# Designing a minibinder against a HigA family antitoxin

The binder covers a mostly helical surface on a HigA family addiction module antitoxin from Nostocales. Leucine, isoleucine and aromatic side chains line this surface, with polar groups and loop backbone among them. Nothing here is measured: all structures and effects on binding are computed.

Target sequence: MLDDLEINYHDFAKVLGVSHQTIQEIINGEKSITVDIAIRLGKALGNGPRLWLNLQQKVDVWDALQTHQEEYNKFMNLV

Starting binder: SLYEYYKGILDELEKLLEKVKKGEFSSDEVKEIKKKAKKAIDEVLINYSNEVDDYDPSAKEPDLEITGMALRLSIEFKFVQ

Computed backbone of the complex, before any changes:
Amino acid sequence: MLDDLEINYHDFAKVLGVSHQTIQEIINGEKSITVDIAIRLGKALGNGPRLWLNLQQKVDVWDALQTHQEEYNKFMNLV
Amino acid sequence: SLYEYYKGILDELEKLLEKVKKGEFSSDEVKEIKKKAKKAIDEVLINYSNEVDDYDPSAKEPDLEITGMALRLSIEFKFVQ
Repeated sequence: MLDDLEINYHDFAKVLGVSHQTIQEIINGEKSITVDIAIRLGKALGNGPRLWLNLQQKVDVWDALQTHQEEYNKFMNLV
Repeated sequence: SLYEYYKGILDELEKLLEKVKKGEFSSDEVKEIKKKAKKAIDEVLINYSNEVDDYDPSAKEPDLEITGMALRLSIEFKFVQ
């Protein structure tokens, strides 16, 4: 049963032309979804790249806000 | 919460996947289940990304979990027979 998930990751990674480890790291939240990976996912899963990029962008914005909040707060009147 | 709502949908899809793996459905039923599961997962991805507050730094971990579960289930449903 657990081995079935690993086989699916290997088969899916072959379809994408990426490593099995890349798929595992993305699923576990350990690796970001790049534009290249989002396009590959969107083609393989039939849902396009935008869904994957939108979710990754929200994570990236939150990361930046956590790291640079004081710097960004200096721009109050730009929006 | 938005997280709990969408997590709940994905949890129900995981239960359904387990039943398919146990052989509880016919081949024709599995084909229909795969189509419906894909649609549901895609809708979770669209709706969750549209509804999550971009300025909420405390929500990062829920987004990673939803994305990871959605990707895993998408792969699993694509390969299940």

The binder meets the target through its second helix, its third helix and the loop between them. Each design mutates the parent sequence, meaning the best binder up to that point. Mutated residues always belong to the binder.

## The two helices

Design 1 carries Leu45→Gln, Ser49→Val and Lys60→Ile. Binder Leu45 rests on target Leu51, Trp52 and Leu55, and Ser49 meets target Leu55 and Lys58. Lys60 lies against target Val59 and Trp62 and forms a salt bridge with target Asp63. The combination seems to hurt predicted binding badly. No reliable pose emerges; losing both a hydrophobic contact and a charge pair may be the cause.

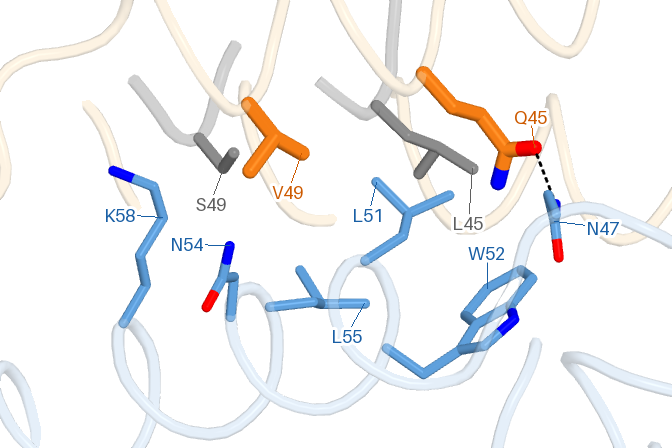
Leu45→Gln and Ser49→Val near target Leu51, Trp52, Leu55 and Lys58, with old side chains gray, new ones orange and target residues blue. Dashes in these pictures mark polar contacts in a single prediction; the text counts only contacts that most of the models share.

Design 2 pairs Ser49→Gly with Leu71→Pro, replacing a leucine that touches target Ile26, Ile27 and Trp52. This variant is expected to show far weaker binding than the parent sequence. Its placement is uncertain, plausibly because glycine and proline both destabilize helices.

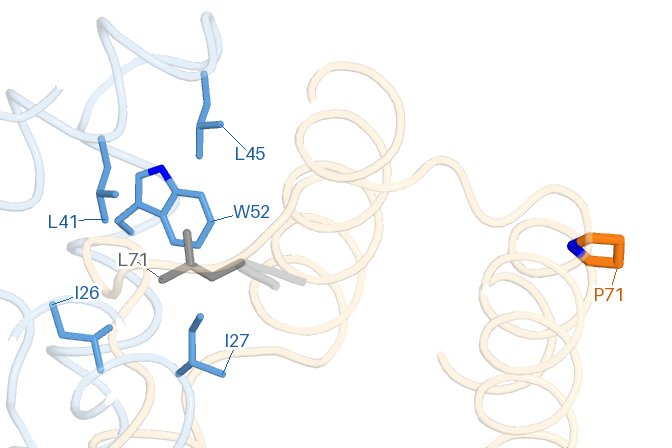
Leu71→Pro, overlaid on the parent pose, near target Ile26, Ile27 and Trp52.

Design 3 combines Pro57→Trp, Thr67→Met and Gly68→Tyr. Thr67 sits on target Trp52 and Leu55, while the other two only graze the target. Predicted binding is reduced. Met67 keeps only target Leu55, and Tyr68 reaches target Ile27 and Gly29. Binder Leu71 and Arg72 lose contacts nearby, suggesting that the added bulk displaces them.

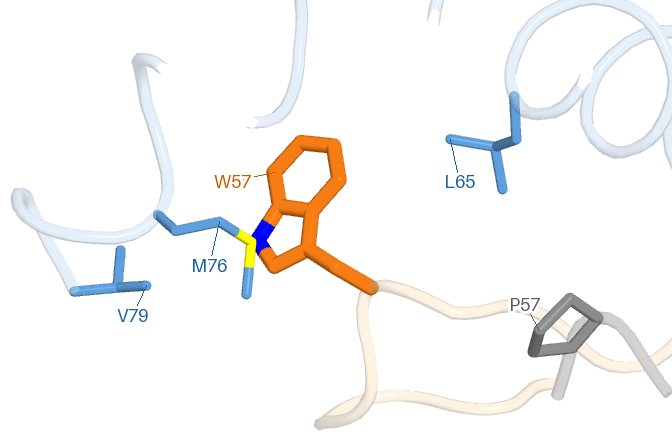
Pro57→Trp near target Leu65, Met76 and Val79, with the old binder overlaid on the new pose.

Design 4 makes Leu64→Phe and Arg72→Ile. Leu64 touches target Val59, and Arg72 spans target Leu5 and Ile27. Adding these mutations is predicted to weaken binding. Phe64 gains target Gly29, but Ile72 loses target Leu5, and the third helix gives up contacts with target Ile26 and Trp52. The helix may be seated less well.

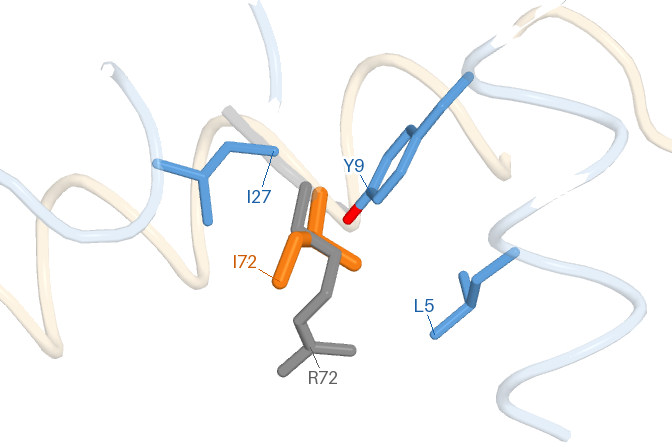
Arg72→Ile beside target Leu5, Tyr9 and Ile27.

Design 5 carries Tyr55→Phe, Arg72→Pro and Lys78→Asn. Tyr55 leans on target Leu65, and Lys78 hydrogen-bonds to the backbone of target Ala44. Next to the parent sequence, the variant is predicted to bind far worse. It has no dependable pose, and a proline within the third helix is the likeliest cause.

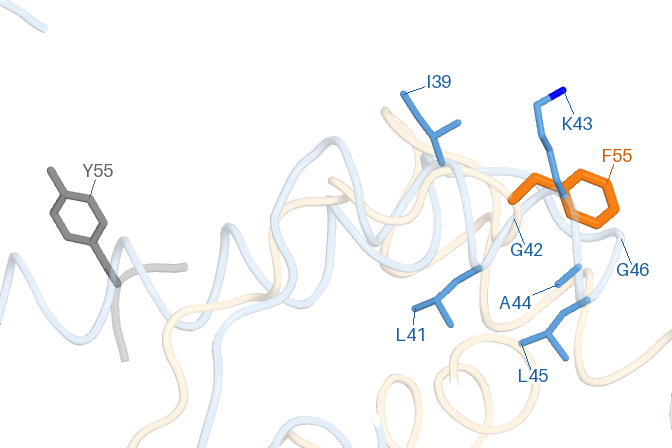
Tyr55→Phe, overlaid on the parent pose, with target Leu41, Ala44 and Leu45.

## The connecting loop and its flanks

Design 6 combines Asp56→Tyr, Pro57→Lys and Ala70→Val. The Asp56 backbone hydrogen-bonds to target Trp62, Pro57 brushes target Trp62 and Gln66, and Ala70 just reaches target Trp52. Modelled recognition about equals that of the parent sequence. Tyr56 moves to target Leu65 and Val70 settles on target Trp52, while binder Lys38 shifts its hydrogen bond from target Gly46 to target Leu45. Gains and losses may cancel.

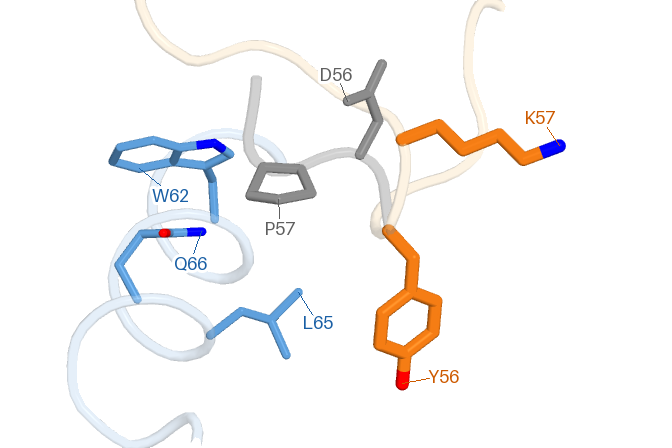
Asp56→Tyr and Pro57→Lys near target Trp62, Leu65 and Gln66.

Design 7 makes Val52→Ala, Asp63→Pro and Phe79→Lys. Val52 holds target Lys58 by packing and a backbone hydrogen bond, binder Asp63 makes little contact, and Phe79 covers target Asn8, Asp11 and Phe12. These mutations seem to hurt computed binding. Pro63 gains target Lys58, Val59 and Trp62, but Ala52 nearly lets go, and Lys79 only hydrogen-bonds to the backbone of target Asn8. The lost packing probably outweighs the gain.

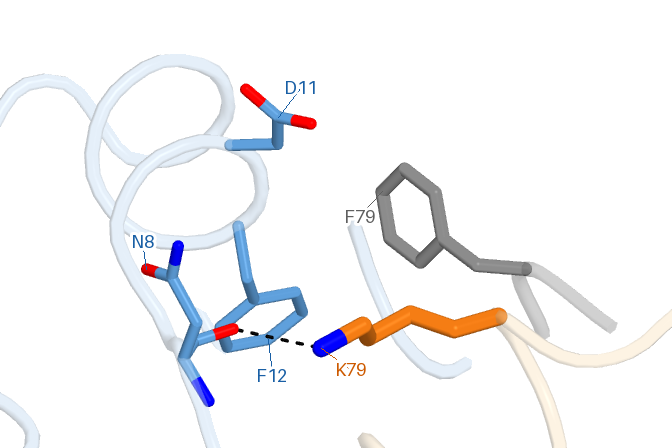
Phe79→Lys beside target Asn8, Asp11 and Phe12.

Design 8 carries Leu45→Val, Lys60→Leu and Ile75→Phe, the last replacing an isoleucine nestled against target Asn8, Tyr9 and Phe12. The variant is expected to bind much more weakly than the parent sequence. No trustworthy pose is available to explain this, although, as in design 1, binder Leu45 and Lys60 are lost together.

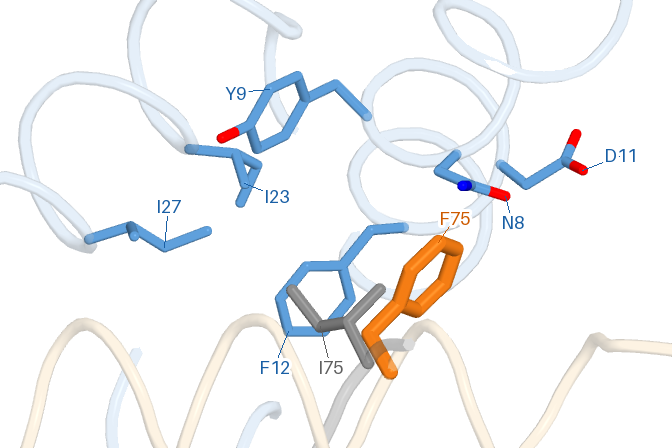
Ile75→Phe among target Asn8, Tyr9, Phe12 and Ile27.

Design 9 combines Asp54→His, Leu64→Asp and Thr67→Arg. Asp54 forms a salt bridge with target Lys58, Leu64 touches target Val59, and Thr67 meets target Trp52 and Leu55. Predicted binding is essentially unchanged. The salt bridge disappears, but Arg67 hydrogen-bonds to target Gln56 and the backbones of target Ile26 and Lys31, which may compensate.

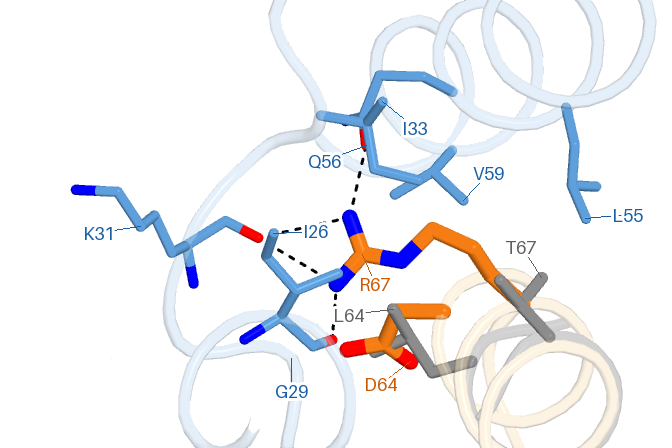
Thr67→Arg and Leu64→Asp near target Ile26, Lys31, Gln56 and Val59.

Design 10 makes Ser49→Ala, Asp54→Glu and Arg72→Lys. Ser49 and Asp54 both engage target Lys58, and Arg72 lies on target Leu5 and Ile27. Adding these mutations should make modelled binding tighter. Ala49 gains target Asn54, Glu54 keeps the salt bridge while lying against target Lys58 and Val61, and Lys72 retains target Ile27. Alanine's helix preference and glutamate's longer reach may both contribute. This design becomes the parent sequence.

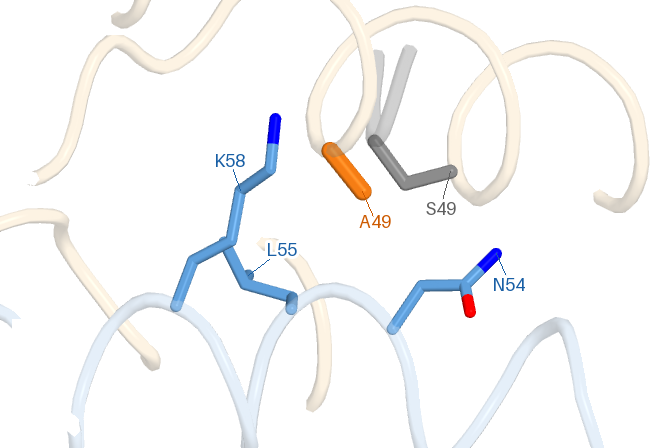
Ser49→Ala beside target Asn54, Leu55 and Lys58.

## Along the third helix and back to the loop

Design 11 carries Ala49→Glu, Leu71→His and Ile75→Arg. Ala49 meets target Asn54, Leu55 and Lys58; Leu71 sits among target Ile26, Ile27, Leu41 and Trp52; and Ile75 touches target Tyr9 and Phe12. Next to the parent sequence, predicted binding is far worse. No convincing pose forms, probably because these largely nonpolar sites poorly accommodate polar or charged groups.

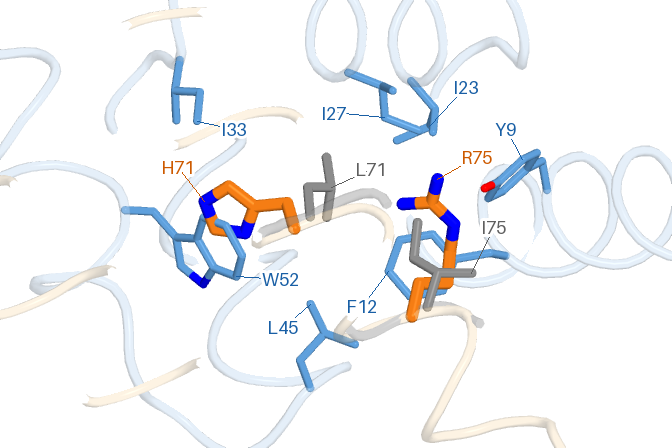
Leu71→His and Ile75→Arg, overlaid on the parent pose, near target Tyr9, Phe12, Ile27 and Trp52.

Design 12 combines Glu61→Met, Gly68→Lys and Ile75→Ser. Glu61 touches target Trp62 near the like charge of target Asp63, and Gly68 grazes target Ile26 and Ile27. Computed recognition is much poorer than in the parent sequence. Met61 has no lasting contact, Lys68 reaches target Ile27, and Ser75 keeps target Phe12 but loses Tyr9. Serine is plausibly too small and polar for that aromatic patch.

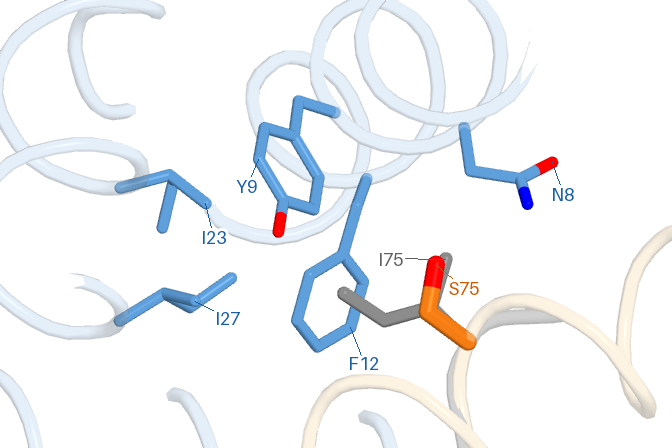
Ile75→Ser near target Asn8, Tyr9 and Phe12.

Design 13 pairs Glu61→Lys with Pro62→Glu. Both original residues touch target Trp62, and Pro62 also meets target Val59. The pair seems not to matter for predicted binding. Neither new residue holds a contact, but the backbone of binder Asp56 bonds to target Trp62, so neighbors may take up the slack.

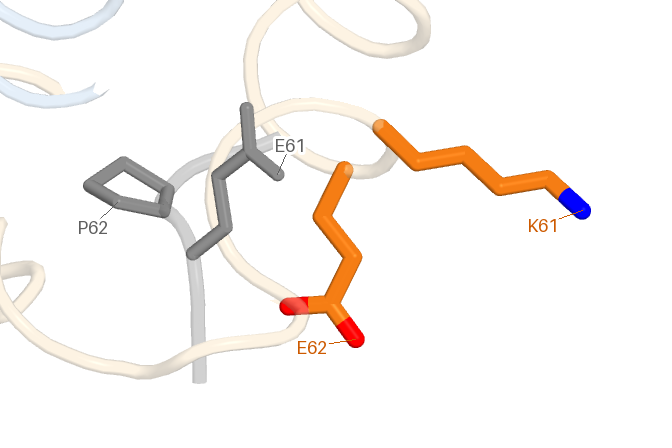
Pro62→Glu and Glu61→Lys, with the old binder overlaid on the new pose and no target residue close enough to draw.

Design 14 makes Val52→Phe and Tyr55→Thr. Val52 engages target Lys58, and Tyr55 lies on target Val61 and Leu65. Binding is expected to be on par with the parent sequence. Phe52 adds target Trp62 while Thr55 keeps only target Leu65, apparently an even trade.

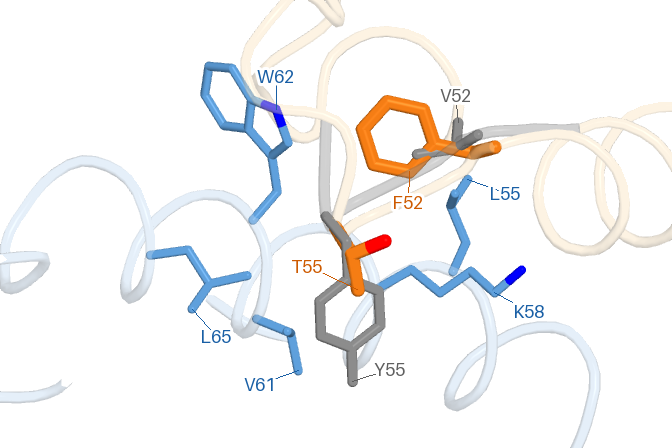
Val52→Phe and Tyr55→Thr near target Lys58, Val61, Trp62 and Leu65.

Design 15 carries Tyr48→Ile, Glu61→Met and Leu71→Ile. Tyr48 touches target Leu55, Glu61 meets target Trp62, and Leu71 occupies the pocket beside target Trp52. Predicted binding is sharply reduced. Ile48 and Met61 keep those partners, whereas Ile71 retains target Ile27 and Trp52 but loses Ile26 and Leu41. Isoleucine branches closer to the backbone and may fit poorly, though the other mutations could share the blame.

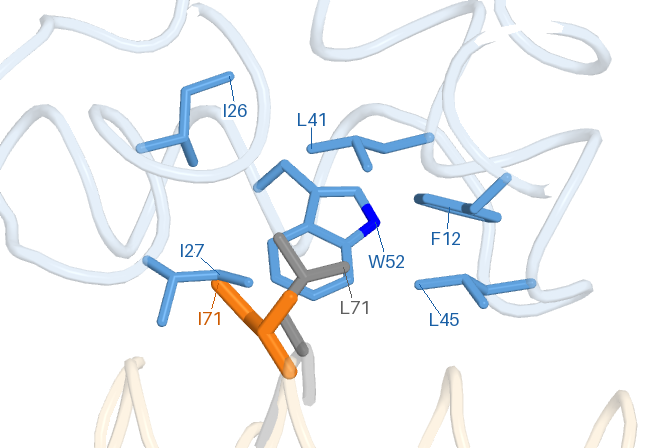
Leu71→Ile among target Ile26, Ile27, Leu41 and Trp52.

## The target's Lys58 helix and the interface edges

Design 16 pairs Ala49→Leu with Asp63→Phe. Ala49 meets target Asn54, Leu55 and Lys58, while binder Asp63 only skims target Leu55. Adding the pair is predicted to tighten binding. Leu49 lies against the same target residues as alanine, without the backbone hydrogen bond, and Phe63 spreads across target Leu55, Lys58, Val59 and Trp62. The binder loop also gains backbone hydrogen bonds to target Trp62. Burying more nonpolar surface probably helps, though neither mutation is tested alone. This design becomes the parent sequence.

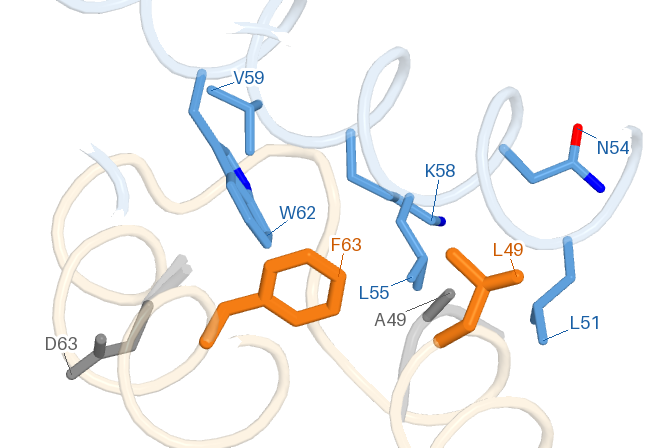
Ala49→Leu and Asp63→Phe against target Asn54, Leu55, Lys58, Val59 and Trp62.

Design 17 combines Ile41→Leu, Asp42→Asn and Lys72→Arg. Ile41 has no persistent contact, Asp42 hydrogen-bonds to target Asn47, and Lys72 touches target Leu5, Tyr9 and Ile27. The variant is predicted to bind about as well as the parent sequence. Asn42 keeps the hydrogen bond and Arg72 keeps target Leu5 and Ile27, so these similar side chains appear to do similar jobs.

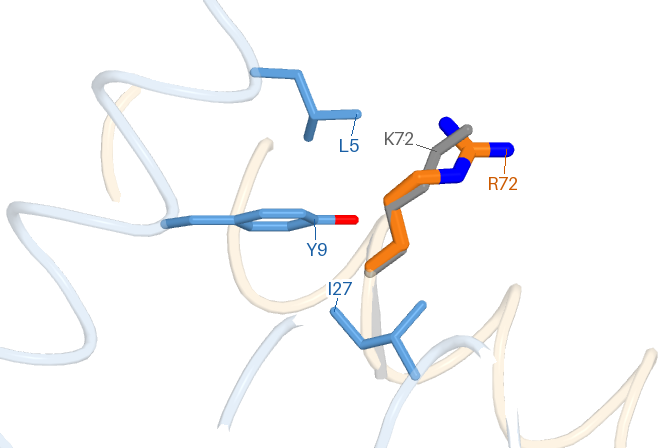
Lys72→Arg beside target Leu5, Tyr9 and Ile27.

Design 18 makes Ser58→Asp and Phe63→Ile. Ser58 has no regular partner, while Phe63 covers target Leu55, Lys58, Val59 and Trp62. Modelled recognition roughly matches that of the parent sequence. Ile63 keeps target Lys58 and Val59, and backbone hydrogen bonds to target Lys58 replace some to Trp62. A smaller hydrophobic side chain may suffice here.

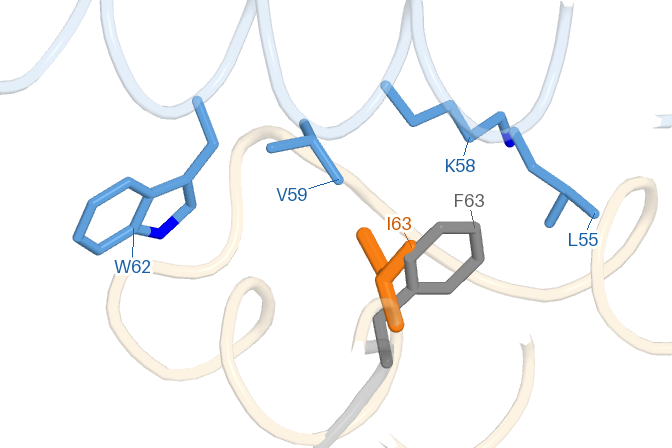
Phe63→Ile near target Leu55, Lys58, Val59 and Trp62.

Design 19 pairs Lys38→Asp with Ala59→Arg. Lys38 hydrogen-bonds to the backbone of target Gly46, and Ala59 touches target Trp62. The mutations seem to make little difference to predicted binding. Asp38 loses contact while Arg59 stays on target Trp62, suggesting that this peripheral hydrogen bond is dispensable.

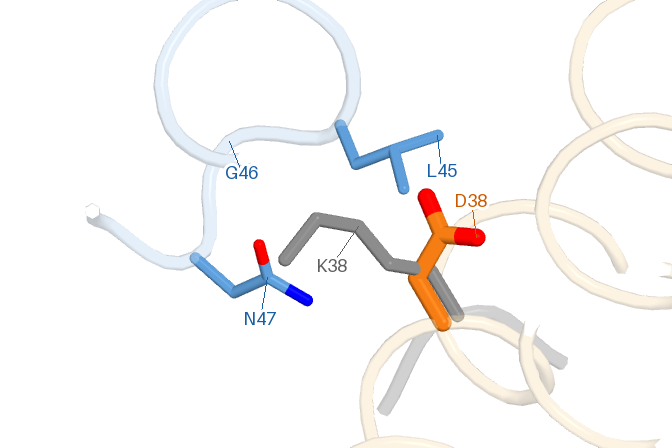
Lys38→Asp near target Leu45, Gly46 and Asn47.

## The whole interface

Design 16 is the best overall and is predicted to bind far better than the starting binder. It carries Asp54→Glu and Arg72→Lys from design 10, together with Asp63→Phe and, by way of alanine, Ser49→Leu.

Final binder: SLYEYYKGILDELEKLLEKVKKGEFSSDEVKEIKKKAKKAIDEVLINYLNEVDEYDPSAKEPFLEITGMALKLSIEFKFVQ

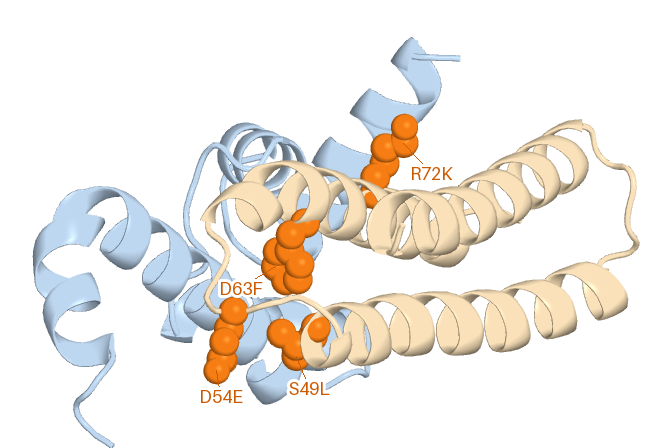
The final complex, with the target pale blue, the binder pale orange and side chains that differ from the start as orange spheres.

The predictions favor a hydrophobic face spanning both binder helices. On the third helix, Leu71 sits against target Ile27 and Trp52, while Ile75 and Phe79 cover the patch around target Phe12. On the second, Leu45 meets target Leu51 and Trp52. Leucine at binder position 49 and phenylalanine or isoleucine at 63 extend this face toward target Lys58 and Val59.

Around that core, the favored binder pairs Glu54 with target Lys58 and Lys60 with target Asp63. It has lysine or arginine at position 72 and a hydrogen-bonding partner for target Asn47 at 42. Binder Lys38, Tyr55 and Pro62 appear replaceable.

The predictions argue against proline within the third helix, polar replacements at binder positions 45, 71, 75 and 79, and even changes of hydrophobic shape at 45, 71 and 75. Large side chains at 68 also appear only in designs predicted to bind worse. Because every design changes several residues at once, these preferences for single positions remain inferences.